# Greasy Centre, Charged Rim: Fitting a Small Helical Binder to a HIT Domain Protein

The target is a HIT domain-containing protein from Alphaproteobacteria, and the site considered here poses a mixed problem. Its centre is greasy, built from leucines and valines that favor nonpolar partners. Around that centre sit arginines and aspartates, which favor partners of opposite charge. A binder must cover the first without leaving the second unanswered.

Target sequence: MDKSKEGLLGFVLDERLASSSFFIEDWPLCRVALKSDRTWPWLYLVPRRDNIREICELSVLDQVDFIREVAMAQQALQILYKPEKINTAALGNMVPQLHVHVFARYKDDRAWPQPVWAVQAAETPYTDQEKQAEIQKLKKCFEGLRRGDKAACHQ

The binder is a minibinder of 65 residues, whose helix 3 supplies most of the contacts, with help from helices 2 and 4.

Starting binder sequence: NRRDARMLARLEELAADPDADPKDVGKAYRKTQRLAGEETREAAKEVASAYIEENGLEILPLFVQ

This is the structural model for those sequences.
């Protein structure tokens, strides 16, 4: 709702992404958000560029930064959640604004081994307390990774 | 700020100079990314990306460190 916080570059996060996630922080390129379904530890990474639908529409240096930021998100999830696999996807059939899903998968999760989109199920919301704890855990890990200190990611 | 404006202007000058060594363009870009504020870093990305696309992707490593 508060579009005035999106920045001077004309970036506006799509309402459907905003309403389905919680803001974590802005990285040099991406806005990073936690999907509001706690079934899987699940991040959105959204490049803060106006009118971008596809990766190939980003400048070459933005493409480099984008994949590096995606990789950092993957690394944080590996450390914090110890998944069997990370799934990483840019779909956009419903919400065309370019966003990448990065989320932890487990052999015992309810969709394994299928893509999560192939399985219908009710979302599991975070309580406010759970949300705040998760966001703080993620932010601390991101800060540790930015400094090259993987041990700080756990603290 | 004046320092940021000077760094961006230097990068633009080098990128527009057909005789400039791409290594020097890359160096100016990397300096800007290290020292400048966000707005200037984003503007520099636009300049450098256009330069790379114009001059060939093989020079990309000069801009990434």
């Amino acid at each position: 709702m508060d579009k005035s916080k999106e920045g001077l570059l004309g970036f506006v996060l799509d309402e459907r992404l905003a309403s389905s996630s919680f803001f974590i922080e802005d990285w040099p390129l991406c806005r990073v958000a936690l999907k509001s379904d706690r079934t899987w530890p699940w991040l959105y990474l959204v490049p803060r560029r106006d009118n971008i639908r596809e990766i190939c529409e980003l400048s070459v240096l933005d493409q480099v930064d984008f994949i590096r930021e995606v990789a950092m998100a993957q690394q944080a999830l590996q450390i914090l959640y110890k998944p069997e696999k990370i799934n990483t996807a840019a779909l956009g059939n419903m919400v065309p604004q370019l966003h990448v899903h990065v989320f932890a998968r487990y052999k015992d999760d309810r969709a394994w081994p299928q893509p999560v989109w192939a399985v219908q199920a009710a979302e599991t919301p975070y309580t406010d307390q759970e949300k705040q704890a998760e966001i703080q855990k993620l932010k601390k890990c991101f800060e540790g990774l930015r400094r090259g200190d993987k041990a700080a990611c756990h603290q | 700020n004046r320092r940021d404006a000077r760094m961006l202007a230097r990068l633009e000058e080098l990128a527009a100079d057909p005789d400039a060594d791409p290594k020097d363009v890359g160096k100016a870009y990397r300096k800007t990314q290290r020292l400048a504020g966000e707005e200037t870093r984003e503007a520099a990305k636009e300049v450098a990306s256009a330069y790379i696309e114009e001059n060939g992707l093989e020079i990309l490593p000069l801009f990434v460190q």

Everything said here about structure and binding was computed; none of it was measured at the bench. Each mutant was compared with the reference, the best design so far. A mutant predicted to bind better became the new reference; otherwise the reference stayed as it was.

## Helix 3 across L9, R49 and L61

The first mutant, E42Y/K45L/A48L, changed three helix 3 positions. In the starting design, E42 packed on the target's L9 and formed a salt bridge with its R49, but also sat near the like-charged D62. K45 packed on the target's L61 and paired with D62 and D65, though close to R49. A48 only grazed L61. With E42Y/K45L/A48L in place, predicted affinity for the target worsened greatly. The modelled complex was too uncertain to read new contacts. A likely reason is that L45 could no longer pair with the aspartates, though the three replacements were not separated.

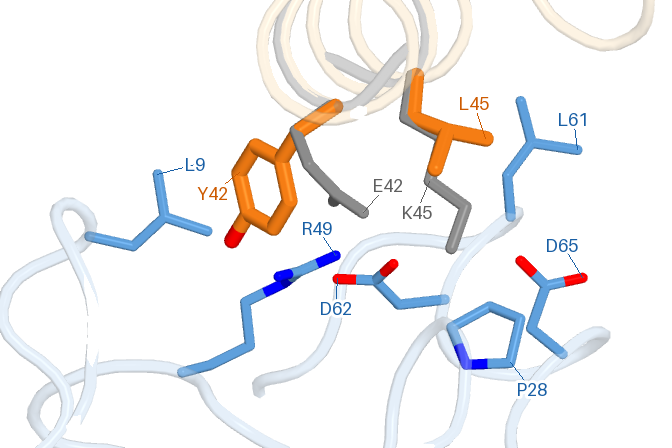
Close-up of E42Y and K45L, laid onto the earlier design's pose, with target residues L9, P28, R49, L61, D62 and D65. These views use one predicted model apiece and draw its polar contacts as dashes; the description keeps to bonds found in a majority of the models.

The next mutant was S49L/I52M/Q65N. The binder's S49 had hydrogen-bonded to the target's S59 and to the backbone of L61, I52 had packed on V60 and L61, and Q65, in the tail loop, had no steady contact. In the S49L/I52M/Q65N variant, predicted recognition of the target was far better, and it became the reference. L49 now packed on S59 and L61, and M52 on L61. Elsewhere, the binder's L57 gained packing on V60, and the backbone of its V64 a hydrogen bond to R68. The added nonpolar surface at 49 probably suited L61, but the credit belongs to the set.

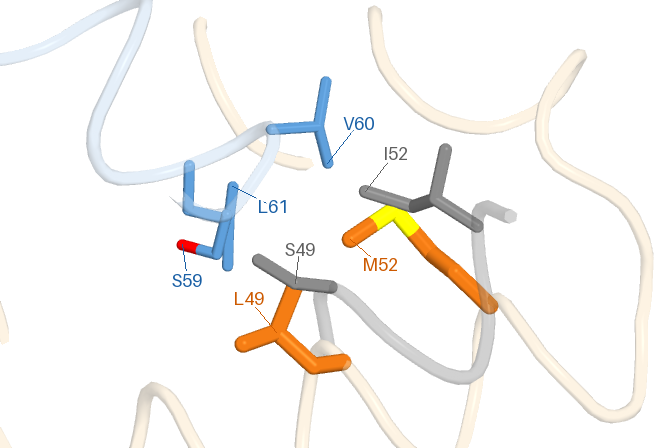
Close-up of S49L and I52M with target residues S59, V60 and L61.

E39N/A48P followed. E39 had no steady target contact, and A48 still only brushed L61. With E39N/A48P swapped in, the binder was predicted to end up far weaker. P48 did pack on L61, but the binder's Y29, on helix 2, lost its own packing there. Proline fits poorly within a helix, so P48 may have disturbed the binder's shape; N39 could also have contributed.

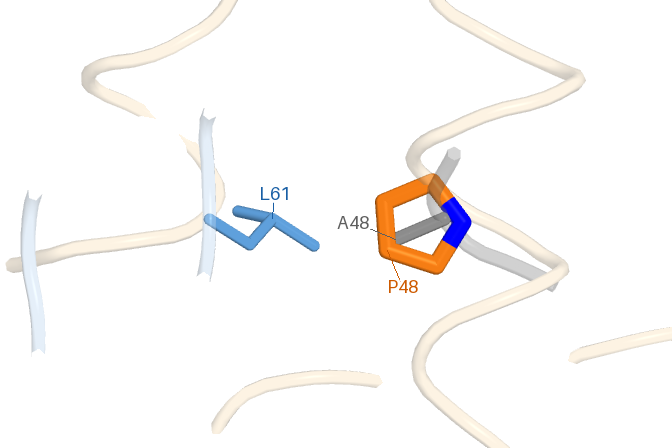
Close-up of A48P with target residue L61.

L49M/L57F then exchanged two nonpolar side chains for others. L49 had packed on the target's S59 and L61, and L57, on helix 4, on V60. Next to the reference, the L49M/L57F variant was predicted to bind the target worse. Yet M49 kept both contacts and added V60, while F57 stayed on V60. The contacts do not explain the loss.

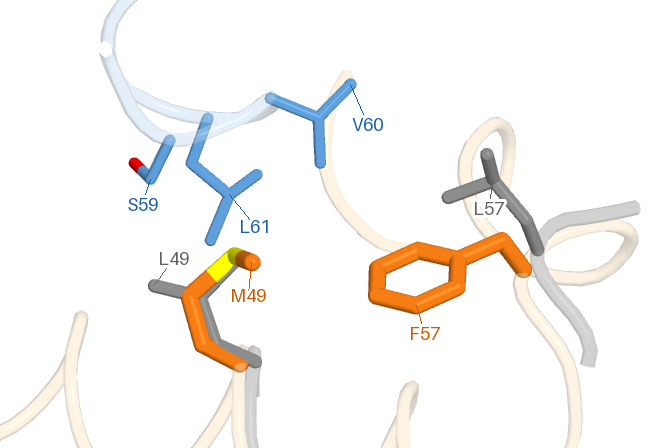
Close-up of L49M and L57F with target residues S59, V60 and L61.

## The charged face of helix 3

E39I tested a single position where the reference's glutamate touched nothing steadily. Predicted affinity for the target worsened greatly. No trustworthy pose emerged, so the new side chain's surroundings stayed unknown. Isoleucine removed a negative charge, which may have mattered even without a direct contact.

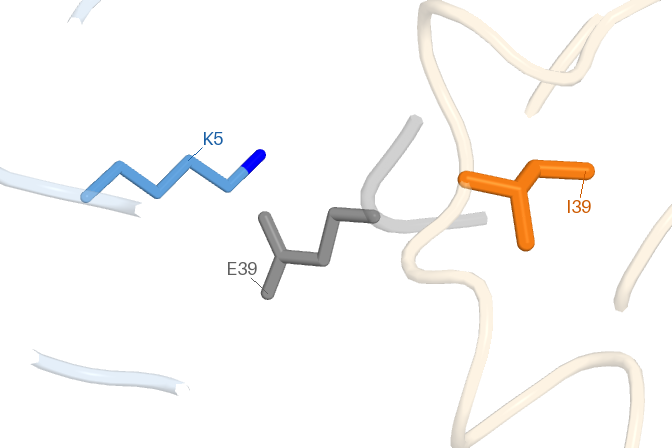
Close-up of E39I, laid onto the earlier design's pose, with target residue K5.

E38Y replaced the glutamate that held a salt bridge with the target's R48. In the E38Y variant, predicted recognition of the target was far poorer, and the model did not settle on a reliable arrangement. Tyrosine is uncharged and could not have replaced that salt bridge, a plausible reason for the drop.

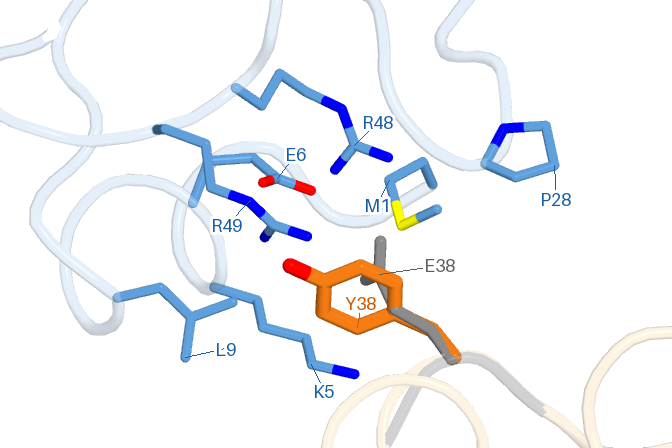
Close-up of E38Y, laid onto the earlier design's pose, with target residues M1, K5, E6, L9, P28, R48 and R49.

E39P/E42R/L57M combined three replacements. In the reference, E39 had no steady contact, E42 formed a salt bridge with the target's R49, and L57 packed on V60. With E39P/E42R/L57M swapped in, the binder was predicted to end up far weaker. R42 lay against R49, placing like charges together, and M57 hardly met V60. P39 still made no steady contact, and E38 lost its salt bridge with R48. The binder's K45 did gain packing on L61. Repulsion at R49 was a likely cost, though not the only candidate.

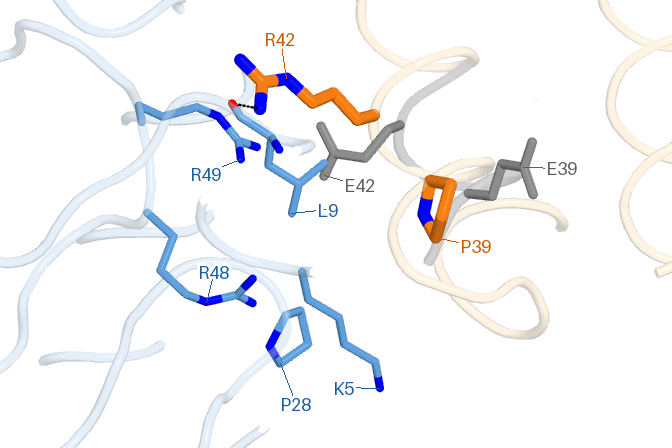
Close-up of E39P and E42R with target residues K5, L9, P28, R48 and R49.

E42K put a positive charge at position 42 on its own, where glutamate had paired with the target's R49. Next to the reference, the E42K variant was predicted to bind the target far worse. K42 found no steady partner, and L57 lost its packing on V60, while K45 gained packing on L61. The simplest inference is that a lysine was unwelcome near an arginine.

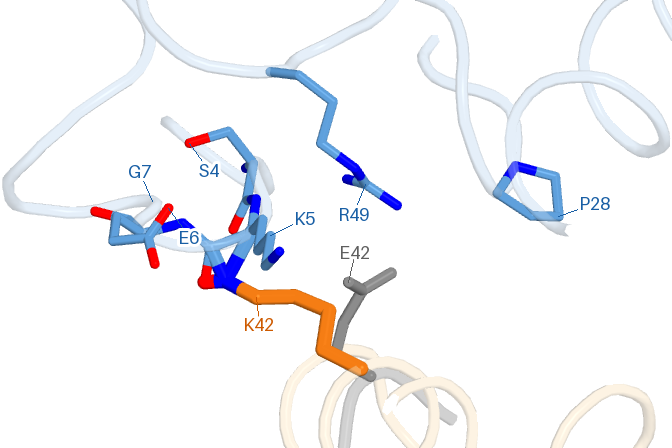
Close-up of E42K with target residues S4, K5, E6, G7, P28 and R49.

E39L/K45A paired the contact-free E39 with K45, which formed salt bridges with the target's D62 and D65 despite lying near R49. Predicted affinity for the target worsened greatly, again without a pose clear enough to interpret. Alanine carries no charge to answer the aspartates, which may have hurt, but L39 could share the blame.

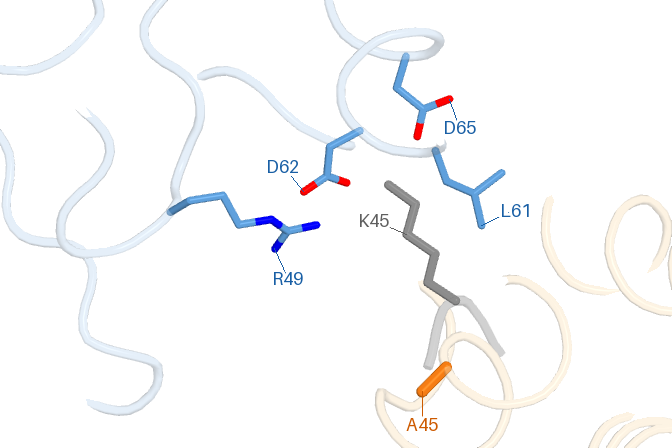
Close-up of K45A, laid onto the earlier design's pose, with target residues R49, L61, D62 and D65.

## Helix 4 and the helix 2 tyrosine

F63I changed a helix 4 residue whose aromatic ring made only slight contact with the target's L61. In the F63I variant, predicted recognition of the target was better, and I63 was carried forward. Its own contact with L61 remained slight. The gains appeared elsewhere: K45 packed on L61, and N65 hydrogen-bonded to R68. Isoleucine is smaller than phenylalanine, which may have let its neighbors settle closer.

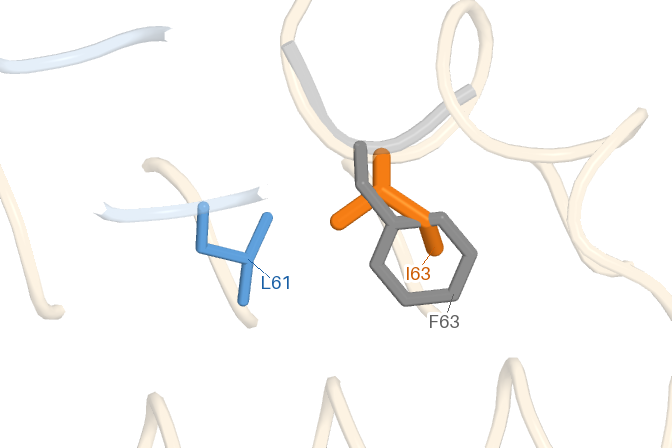
Close-up of F63I with target residue L61.

Y29W/A48Y enlarged two side chains near the target's L61: Y29, which packed on it, and A48, which just reached it. With Y29W/A48Y swapped in, the binder was predicted to end up far weaker, and its placement on the target could not be modelled with confidence. Crowding from the added bulk is a reasonable guess, but the pair leaves open which residue was responsible.

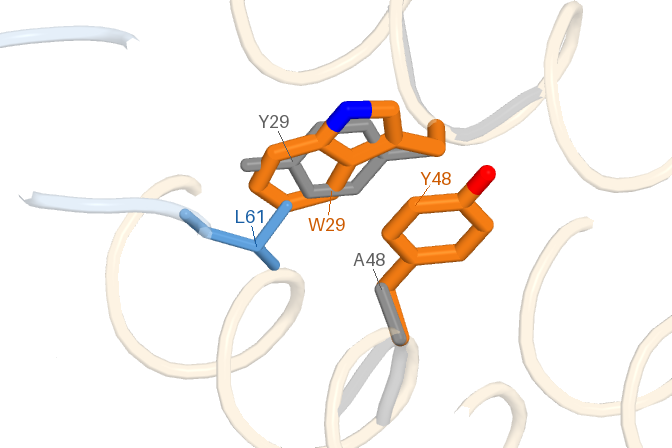
Close-up of Y29W and A48Y, laid onto the earlier design's pose, with target residue L61.

## From the arginines to the end of helix 4

E38V/R41T/E42Q altered three residues along helix 3. E38 had paired with the target's R48 and E42 with R49, while R41 had made slight contact with P28. Next to the reference, the E38V/R41T/E42Q variant was predicted to bind the target far worse. Its contacts could not be assigned reliably. Losing the negative charge opposite R48 probably contributed.

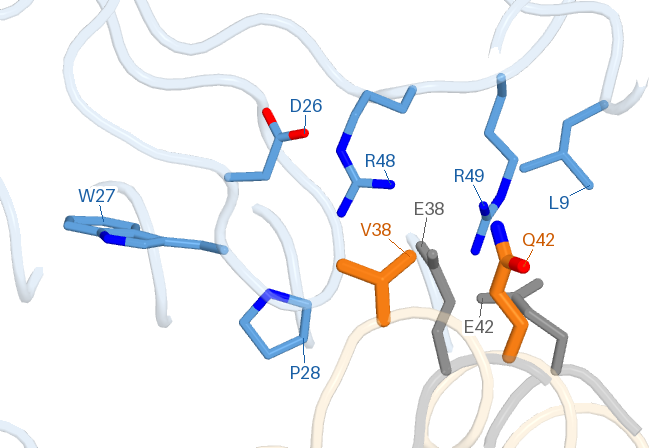
Close-up of E38V and E42Q with target residues L9, D26, W27, P28, R48 and R49.

L49D/I63F/V64I restored the earlier phenylalanine at 63 and changed two other positions. L49 had packed on the target's S59 and L61, I63 had grazed L61, and the binder's V64 had packed on the target's V64 while its backbone hydrogen-bonded to R68. Predicted affinity for the target worsened greatly. D49 hydrogen-bonded to S59 and still touched L61, and F63 again only grazed L61. I64 kept its packing but lost the backbone bond, and N65 lost its bond to R68. A charged aspartate against greasy L61 was probably unfavorable, though all three changes remain suspects.

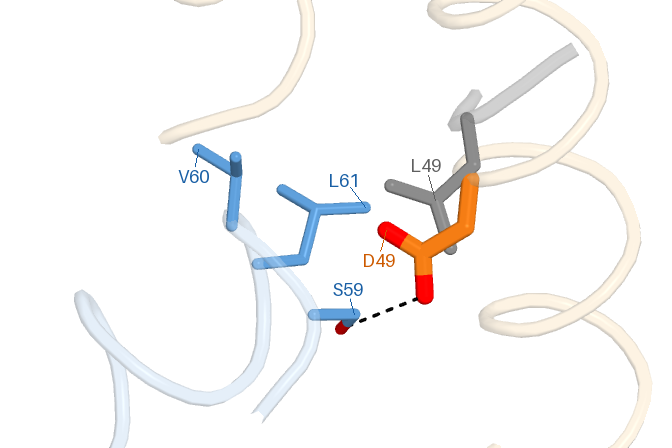
Close-up of L49D with target residues S59, V60 and L61.

V64M isolated the helix 4 position that packed on the target's V64. In the V64M variant, predicted recognition of the target was far poorer. M64 nevertheless kept that packing and the backbone hydrogen bond to R68, and added packing on L61. Nothing in these contacts accounts for the result.

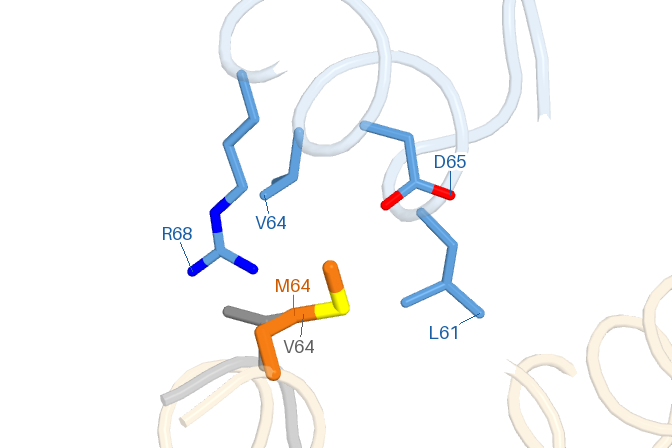
Close-up of V64M with target residues L61, V64, D65 and R68.

## Around R48, L9 and L61

E38Q replaced the glutamate paired with the target's R48 by its uncharged relative, similar in size. With E38Q swapped in, the binder was predicted to end up far weaker. Q38 hydrogen-bonded to the backbone of P28 instead. That new bond apparently did not make up for the missing charge.

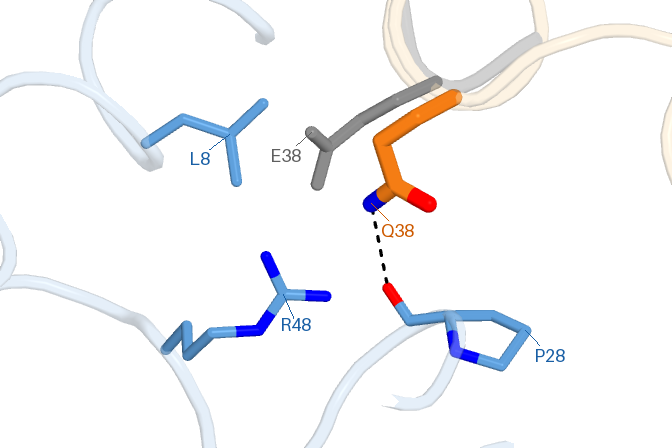
Close-up of E38Q with target residues L8, P28 and R48.

E42I/A48V placed branched nonpolar side chains at two helix 3 positions. E42 had formed a salt bridge with the target's R49, and A48 had barely met L61. Next to the reference, the E42I/A48V variant was predicted to bind the target better, and it became the new reference. I42 packed on L9, V48 packed on L61, and K45 added packing on D62. The extra nonpolar contact probably outweighed the lost salt bridge, but the two replacements were never tested apart.

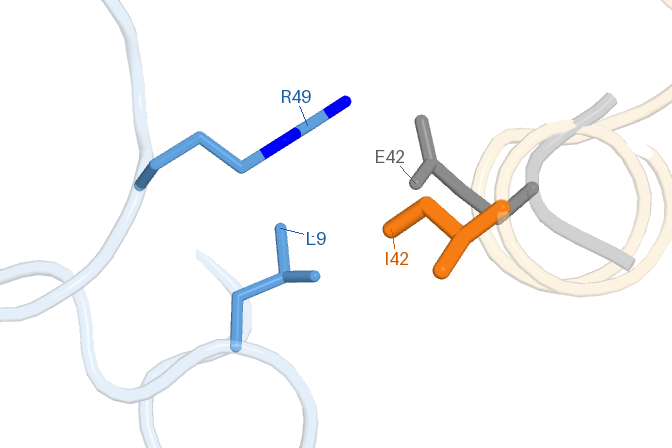
Close-up of E42I with target residues L9 and R49.

This last reference was the best design overall, predicted to bind far better than the starting one.

Final binder sequence: NRRDARMLARLEELAADPDADPKDVGKAYRKTQRLAGEETRIAAKEVVLAYMEENGLEILPLIVN

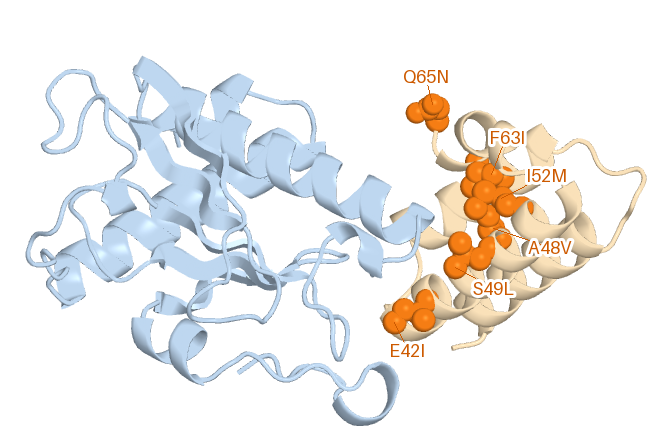
The whole final complex, with the target in pale blue, the binder in pale orange, and side chains that differ from the start as orange spheres.

## What this target wants from a binder

The predictions favor a nonpolar centre on helix 3. L49, M52 and V48 all packed on the target's L61, and I42 on its L9, though each arrived alongside other replacements. Proline, tyrosine and leucine at 48 appeared only in weaker combinations, as did aspartate and methionine at 49. On helix 2, keeping Y29 against L61 is the cautious choice, since tryptophan was tried only together with Y48.

Around that centre, charge should be matched. Glutamate at 38, facing R48, had the clearest support: glutamine and tyrosine each failed alone in the predictions. E39 also seems worth keeping, since isoleucine alone was costly. K45 answers D62 and D65, but its replacements were never tested singly. At 42, the predictions warn against positive charge near R49, while isoleucine was accepted alongside V48.

On helix 4, isoleucine was favored over phenylalanine at 63, and valine over methionine at 64. L57 is best left alone, with less certainty, because its replacements came in groups. N65 can reach R68, though its own share of the gain is unknown. The broader lesson is that added contact alone did not guarantee better predicted binding: M64 touched more of the target and still fared far worse.